Mutating a nanobody against a Sphingobium VapC toxin

The nanobody covered a mostly helical surface on its target, a VapC family toxin from a type II toxin-antitoxin system of an unclassified Sphingobium. Aromatic and leucine side chains shared this surface with polar and charged groups, and the site extended onto adjoining loops.

Target sequence: MILVDSNIWRQTGNPGGDPTVQQWLSDNDANLALSAVVLGEMHFGMKLMPEGKRRTDIAHWLEQLSRSFEGSIVSFDQDCAVAFGELAAHEKRAGRNPSTIDLQIAAQAITHRMSIATRNVKDFAHSGVTLINPWEA

Starting nanobody: QVQLQESGGGLVQAGGSLRLSCKASGITLSNYDVTWYRQAPGKERELVALIYSSGSTYTVDSVKGRFTISRDNVQNTVYLEMNNLKPEDTAVYYCNAFRYAVGENYWGQGTQVTVSS

A model of the two together, with the target as the first chain:
Amino acid sequence: MILVDSNIWRQTGNPGGDPTVQQWLSDNDANLALSAVVLGEMHFGMKLMPEGKRRTDIAHWLEQLSRSFEGSIVSFDQDCAVAFGELAAHEKRAGRNPSTIDLQIAAQAITHRMSIATRNVKDFAHSGVTLINPWEA
Amino acid sequence: QVQLQESGGGLVQAGGSLRLSCKASGITLSNYDVTWYRQAPGKERELVALIYSSGSTYTVDSVKGRFTISRDNVQNTVYLEMNNLKPEDTAVYYCNAFRYAVGENYWGQGTQVTVSS
């Protein structure tokens, strides 16, 4: 199972998304997972937009995406919270400062033994999970 | 060209039945999540029923037990069976075909359903 970050999902939610990434998503469809943390990040970005047609279109797309993954959205539960605390402390002791969102996504992947698909492999490089960059796959 | 064509709408008395059809050309509907939406005047468009590409279905609580979504792969058509219709079911009904992986999101033009008291 592959946990997909928001930058990759956005390639299918906006006009002009990258065809290479769209093909990668299609080829891996059976193995993809939608993170509740990533879903929250995308809703946050949408809610910061001015009211209008574009915001409404993205809101509808987010609803359609969520429905496509009904029953298979990855939660951030107690086991994820423990993994997050362990990873965040490890990163801080090593002098690194990854974002809280990236640490939460990594914690989900650690807890559920998933790979992470991301453009920014460096943001997850020390998490111990398999990383996939669909732009370079 | 991809086209979704809704049909089967019309005027019906409360308690009556209708069957809406969404026939596709240019795509194979069984590869898509197909949703019936409805929009009443002055209201936002709302989901009514969904059939996933897997064949699993979902129907919102307000129409559960009255509406049934189904698919005929030979006819490349998705149906919405509407029974025990109520005036609050009056709306334009839209068919949507969605496949997230390739950015495909198709809409029909809608069909009017009017339920009189």
């Amino acid at each position: 199972m592959i946990l997909v970050d928001s930058n990759i999902w956005r390639q299918t939610g906006n006009p002009g998304g990258d065809p290479t990434v769209q093909q990668w998503l299609s080829d891996n469809d059976a193995n993809l997972a939608l993170s509740a943390v990533v879903l929250g990040e995308m809703h946050f970005g949408m809610k910061l937009m001015p009211e209008g047609k574009r915001r409404t279109d993205i809101a509808h797309w987010l609803e359609q995406l969520s429905r496509s993954f009904e029953g298979s959205i990855v939660s951030f539960d107690q086991d994820c919270a423990v993994a997050f605390g362990e990873l965040a402390a490890h990163e801080k002791r090593a002098g690194r400062n990854p974002s809280t969102i990236d640490l939460q996504i990594a914690a989900q992947a650690i807890t559920h033994r998933m790979s992470i698909a991301t453009r920014n492999v460096k943001d997850f490089a020390h998490s111990g999970v398999t990383l996939i960059n669909p732009w370079e796959a | 060209q991809v086209q979704l064509q809704e049909s089967g709408g019309g005027l019906v008395q409360a308690g009556g039945s209708l069957r809406l059809s969404c026939k596709a050309s240019g795509i194979t509907l069984s590869n898509y999540d197909v949703t019936w939406y409805r929009q009443a005047p002055g209201k936002e468009r709302e989901l009514v029923a969904l059939i996933y590409s897997s064949g699993s279905t979902y129907t919102v609580d307000s129409v559960k037990g009255r509406f049934t979504i189904s698919r005929d792969n030979v006819q490349n058509t998705v149906y919405l069976e509407m029974n025990n219709l109520k005036p609050e079911d009056t709306a334009v009904y839209y068919c949507n075909a969605f496949r997230y992986a390739v950015g495909e999101n198709y809409w029909g033009q809608g069909t009017q359903v009017t339920v009189s008291s």

Binding was never measured, and every structure and effect described here came from a prediction model. Residues are numbered sequentially along each chain, without an antibody numbering scheme.

At the start, the nanobody's CDR3 laid F98 against target W61, Q64 and L65, and A101 against target L25 and S26. Between them, Y100 lay among target W9, D29, L32, L65 and F69, with hydrogen bonds to D29 and, through its backbone, T12. Binder N96 and N105 both hydrogen-bonded to target Q64, while binder D33, L47, L50 and Y52 met the target stretch from R67 to E70. All mutations were in the nanobody.

1. Y52E, in CDR2, had a strongly negative predicted effect relative to the starting design. The tyrosine had hydrogen-bonded to target E70 and the backbone of R67, whereas the glutamate variant could not be placed with confidence. Losing those bonds while bringing a carboxylate near E70 was a plausible cause.

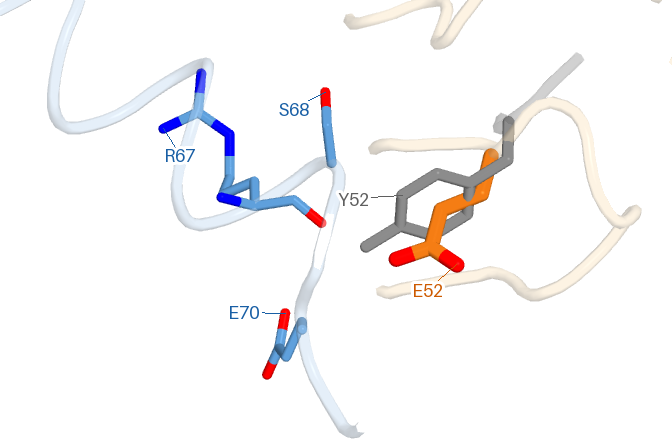
Y52E beside target R67, S68 and E70, with the old side chain in gray, the new one in orange and target residues in blue. Each close-up shows one of several predicted models, with close polar atoms joined by dashes; the text counts only contacts that most of the models share.

2. L50W and Y52T in CDR2 came with A101T in CDR3, and the predicted effect was positive. The broad indole of W50 kept leucine's contact with target R67 and also reached E70. T52 gave up the tyrosine's hydrogen bonds and only grazed target R67 and S68, while T101 stayed against L25 and S26. Elsewhere, binder Y37 gained a hydrogen bond to target R67, binder D33 and Y58 settled against S68 and E70 respectively, and binder Y100 lost contact with D29. No single mutation could be credited, and all three entered the running best.

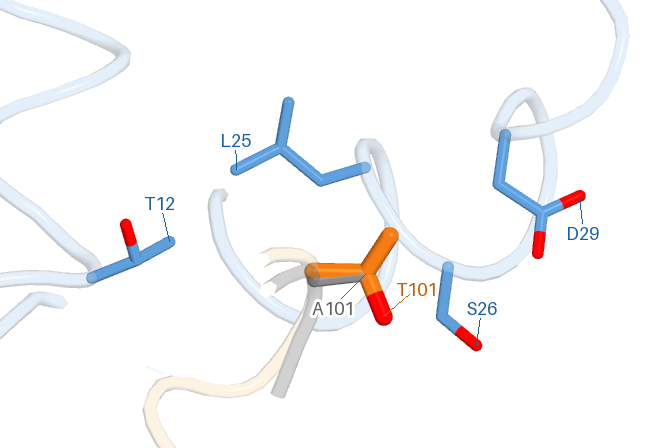
A101T with target T12, L25, S26 and D29.

3. For T35D in CDR1 with Y100W and T101W in CDR3, the predicted effect was strongly negative. T35 had scarcely reached target R67, but Y100 had rested against W9, L32, L65, S68 and F69, and T101 against L25 and S26. No reliable complex emerged. Adjacent tryptophans may have been too bulky, although the new aspartate could also have contributed.

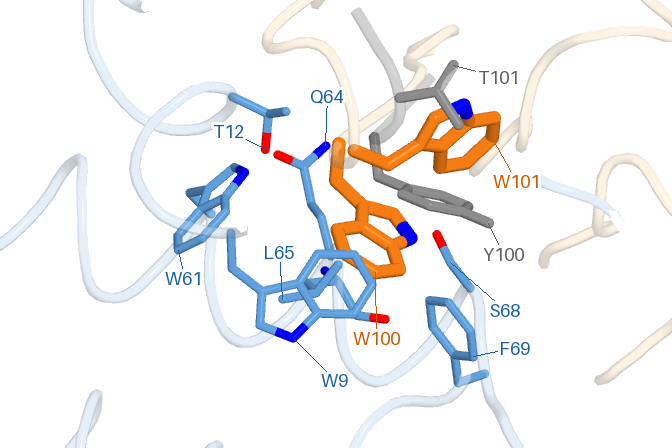
Y100W and T101W laid onto the earlier design's pose, near target W9, T12, W61, L65 and F69.

4. Y58F in CDR2 and Y100F in CDR3 together had a large negative predicted effect. Y58 had lain against target E70 and hydrogen-bonded to its backbone, while Y100 had occupied the hydrophobic patch around target L65 and F69. Both rings survived and only their hydroxyls were removed, yet the pose became uncertain. This trial could not separate the two losses.

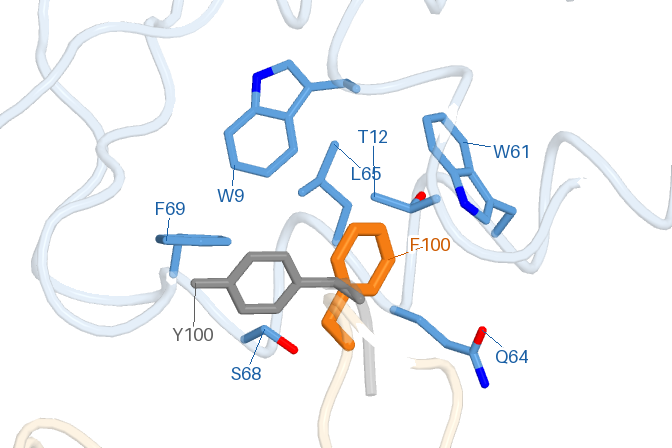
Y100F among target W9, T12, L65, S68 and F69.

5. The predicted effect of N96T, in CDR3, was negative. Asparagine had hydrogen-bonded to target Q64, and threonine made no lasting contact with the target. Its shorter, branched side chain probably could not bring a polar group within reach.

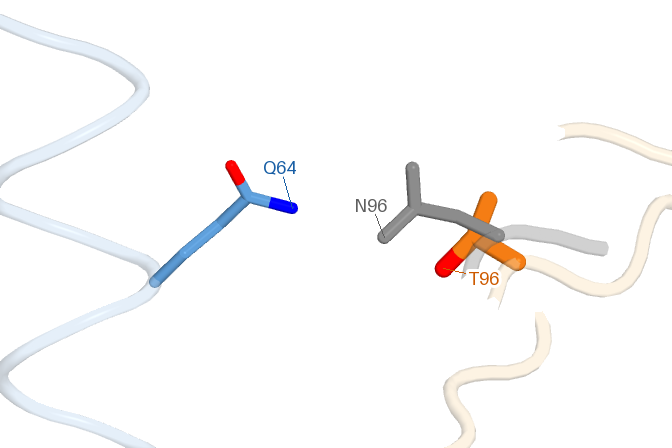
N96T and target Q64.

6. Combining T35I in CDR1 with R99S and G103N in CDR3 gave a strongly negative predicted effect. The original residues had only brushed target R67, S26 and T12, respectively, so lost contacts did not explain why the variant lacked a dependable pose. A change in CDR3 shape was possible, since glycine permits backbone angles that most residues disfavor.

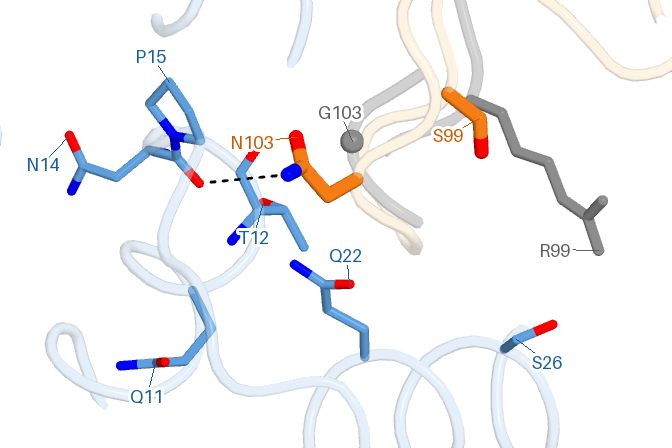
G103N and R99S near target Q11, T12, N14, Q22 and S26.

7. R99M and G103R changed the same CDR3 pair, with a predicted effect that was again strongly negative. Little direct contact with target S26 or T12 was at stake, but the nanobody could no longer be positioned reliably. This fitted a structural role for binder R99 or G103, without showing which mattered.

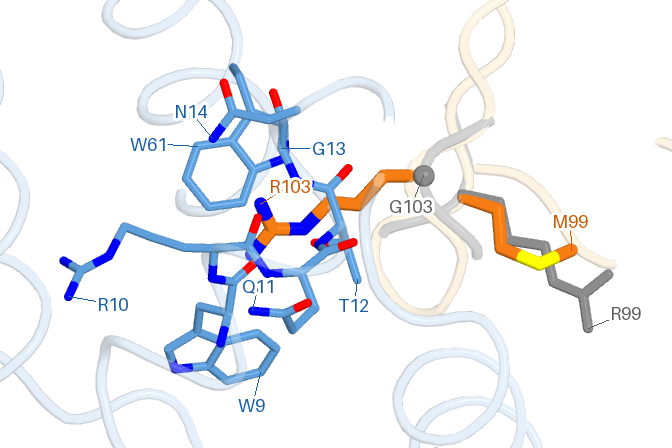
G103R and R99M superposed on the earlier design's pose, with target W9 through N14 and W61.

8. Y100F was tried alone, and its predicted effect was large and negative. Phenylalanine could in principle have preserved both the ring packing and the backbone hydrogen bond to target T12, yet no convincing pose resulted. The contacts did not account for this, because the tyrosine's bond to target D29 was already absent from the running best. Perhaps the site still favored a polar tip near that aspartate.

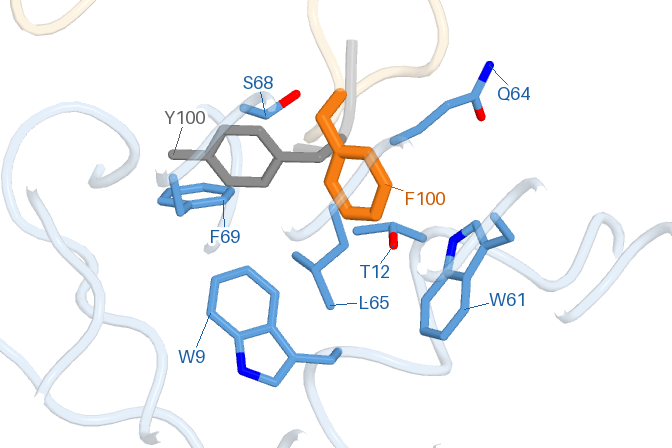
Y100F with target W9, T12, W61, L65 and F69.

9. The CDR3 mutations F98N and N105H produced a strongly negative predicted effect. F98 had rested on target W61 and Q64, and N105 had hydrogen-bonded to Q64. The variant's placement was uncertain. A small amide would probably replace the aromatic packing poorly, though the histidine's share of the damage was unknown.

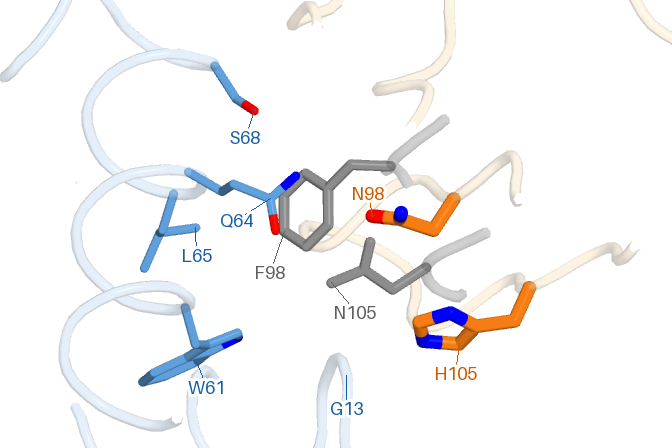
F98N and N105H beside target W61, Q64, L65 and S68.

10. With T52D in CDR2, the predicted effect was strongly negative. Threonine had made only glancing contact with target R67 and S68, yet aspartate left no trustworthy pose. Taken with Y52E, this suggested that negative charge was unwelcome here, perhaps because of target E70.

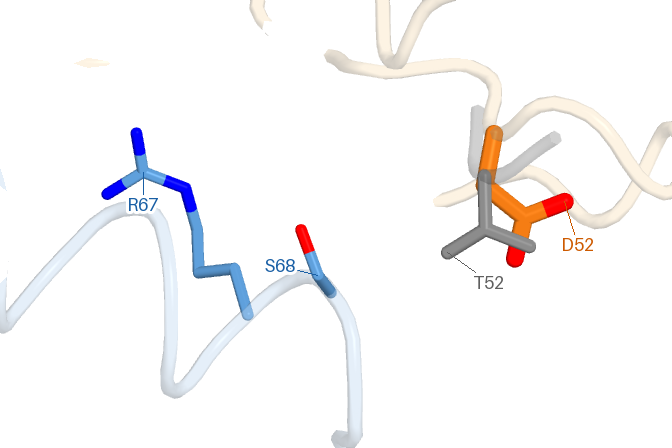
T52D next to target R67 and S68.

11. Y58R in CDR2 and Y100K in CDR3 had a strongly positive predicted effect. R58 exchanged the tyrosine's packing and backbone hydrogen bond at target E70 for a salt bridge to that residue. K100 formed a salt bridge with target D29, kept its backbone bond to T12 and still lay against L65 and F69, though it gave up W9, L32 and S68. Lysine seemed suited to this mixed site, with methylenes for the hydrophobic surface and an amine for the acid. Both mutations were carried forward.

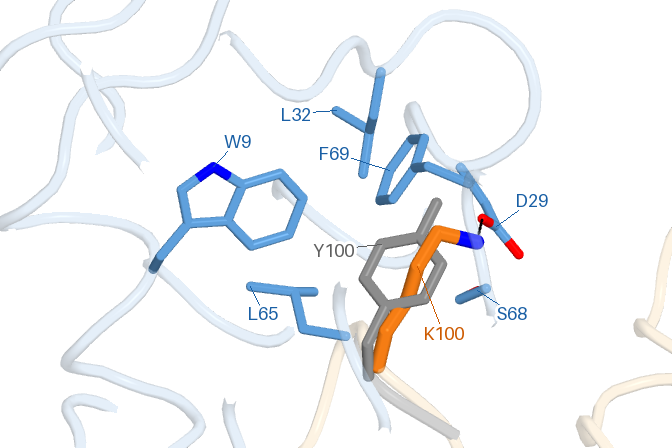
Y100K among target W9, D29, L32, L65, S68 and F69.

12. The predicted effect of T35Y, in CDR1, was essentially neutral. Where threonine had hardly met target R67, tyrosine lay against Q64 and R67 and hydrogen-bonded to the Q64 backbone. However, the binder's framework residue Y37 lost its hydrogen bond to R67. Gain and loss may have cancelled, and the running best kept T35.

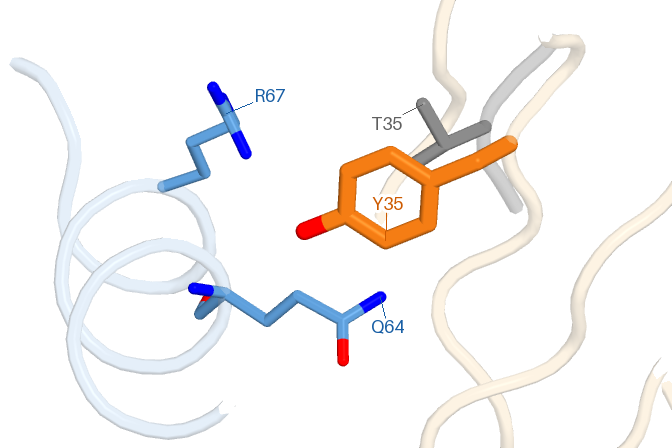
T35Y with target Q64 and R67.

13. V102F, in CDR3, had a large negative predicted effect. Valine had touched target Q22, and phenylalanine spread across Q22, Q23 and S26. Meanwhile, binder T101 lost the hydrogen bond it made to S26 in the running best. The ring may have crowded its neighbor, at a cost that the added surface did not repay.

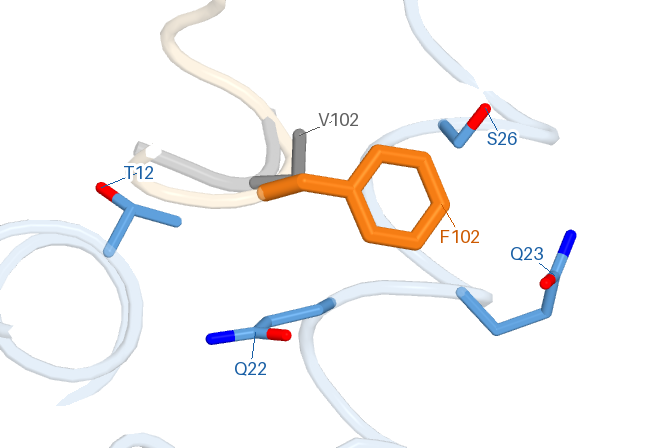
V102F near target T12, Q22, Q23 and S26.

14. When W50D in CDR2 was combined with T101M and G103S in CDR3, the predicted effect was strongly negative. W50 had covered target R67 and E70, T101 had contacted L25, S26 and D29 with a hydrogen bond to S26, and G103 had skimmed T12. The variant had no well-defined pose. Replacing the indole with an acid, removing the threonine hydroxyl or restricting the loop could each have been responsible.

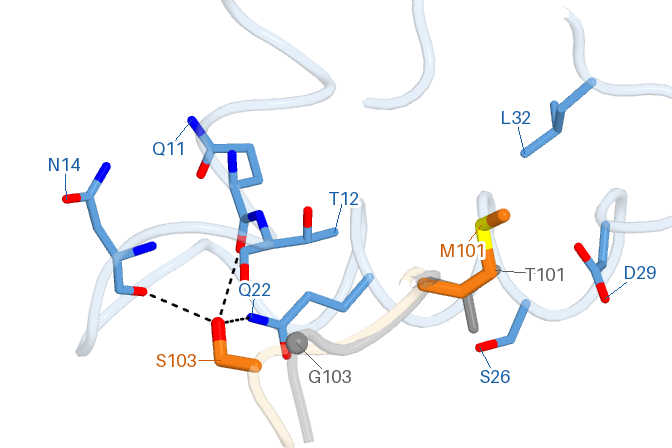
T101M and G103S with target T12, Q22, S26, D29 and L32.

15. R58Y restored the original CDR2 residue, and the predicted effect was positive. The salt bridge to target E70 gave way to ring packing and a hydrogen bond to the E70 backbone, apparently a better match for this loop. This became the running best. Because it differed from the trial 2 design only by Y100K, it also showed that lysine had supplied the gain in trial 11.

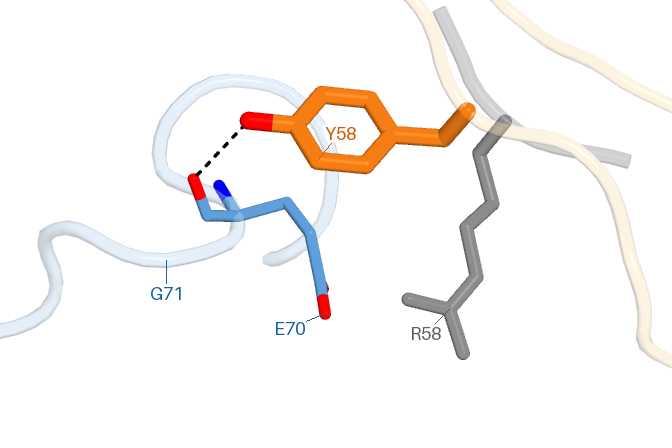
R58Y beside target E70 and G71.

16. Pairing T52N in CDR2 with K100H in CDR3 gave a strongly negative predicted effect. T52 had by now settled against target S68, and N52 instead bonded to the R67 backbone. H100 kept the backbone bond to target T12 and touched W9, S68 and F69, but left L65 and made a hydrogen bond to D29 in place of the salt bridge. Binder L47 also came away from R67, and binder W50 and Y58 lost their bonds to the backbones of R67 and E70. Either the lost charge pair or the disturbance around CDR2 could have explained the result.

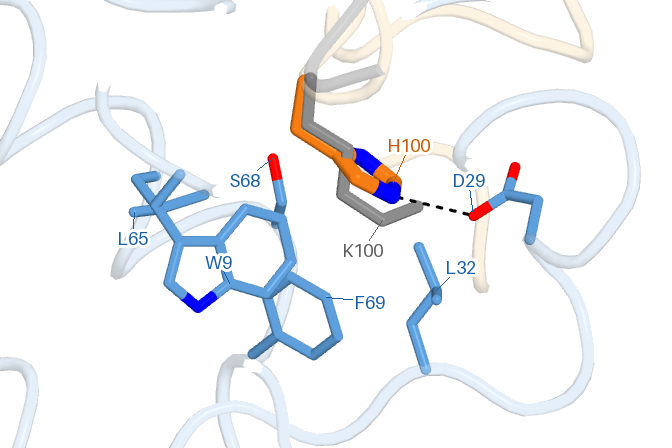
K100H among target W9, D29, L32, L65, S68 and F69.

17. D33H, Y58I and F98V, one in each CDR, had a large negative predicted effect. D33 had hydrogen-bonded to target S68, Y58 had held E70, and F98 had covered W61, Q64 and L65. With all three changed, the complex could not be modelled confidently, and the loss could not be assigned to any one of them.

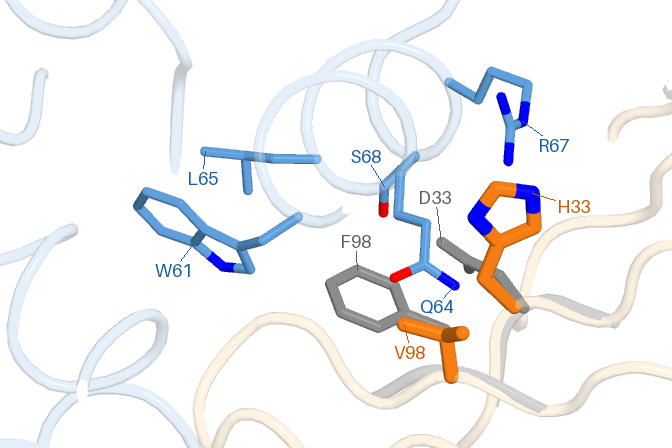
D33H and F98V laid onto the earlier design's pose, with target W61, Q64, L65, R67 and S68.

18. For K100Q, in CDR3, the predicted effect was strongly negative. Lysine had paired with target D29 while lying along L65 and F69, and glutamine yielded no reliable pose. As uncharged tyrosine had been tolerated, charge was probably only part of the explanation. Glutamine may also have lacked the reach and nonpolar surface that lysine and tyrosine offered.

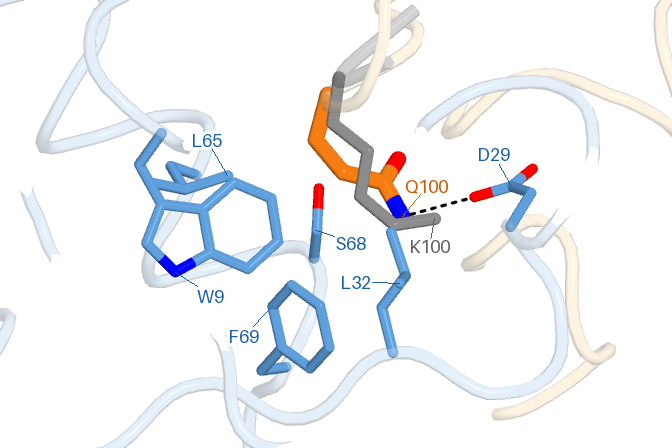
K100Q with target W9, D29, L32, L65, S68 and F69.

The best design overall came from trial 15 and carried L50W, Y52T, Y100K and A101T. Relative to the start, their combined predicted effect was strongly positive, and the interface was modelled with confidence.

Final nanobody: QVQLQESGGGLVQAGGSLRLSCKASGITLSNYDVTWYRQAPGKERELVAWITSSGSTYTVDSVKGRFTISRDNVQNTVYLEMNNLKPEDTAVYYCNAFRKTVGENYWGQGTQVTVSS

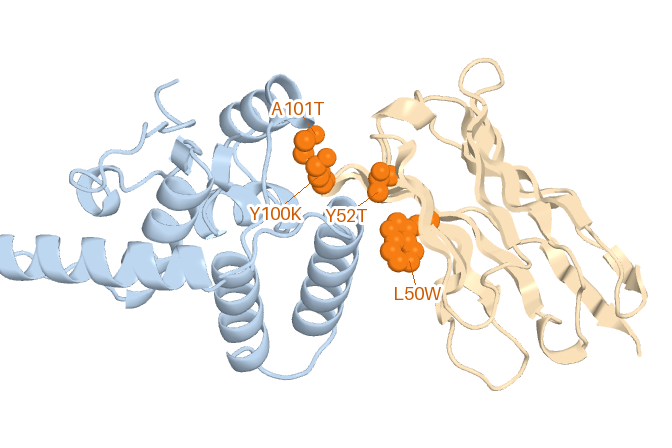
The whole final complex, with the target in pale blue, the binder in pale orange and the side chains that differ from the start as orange spheres.

The predictions favored lysine at binder position 100 most clearly, where it paired with target D29 and packed against L65 and F69. Tyrosine was workable there, but phenylalanine and glutamine were strongly disfavored. Nearby, the binder did better with asparagine than threonine at 96, reaching target Q64, and with compact valine than phenylalanine at 102. The best design also had aromatic F98 on target W61, Q64 and L65, with hydrogen bonds from T101 to target S26 and from N105 to Q64, although those positions were never changed alone.

Along target R67 to E70, the favored arrangement combined aromatic packing with hydrogen bonds. Binder W50 and Y58 each did both, and tyrosine at 58 outperformed a salt-bridging arginine. Binder D33 and T52 met S68, while framework Y37 and L47 held R67. The predictions argued against an acid at binder position 52 and, less conclusively, against replacing R99 and G103. They also gave no reward to larger side chains that added contact at the expense of a neighbor's hydrogen bond.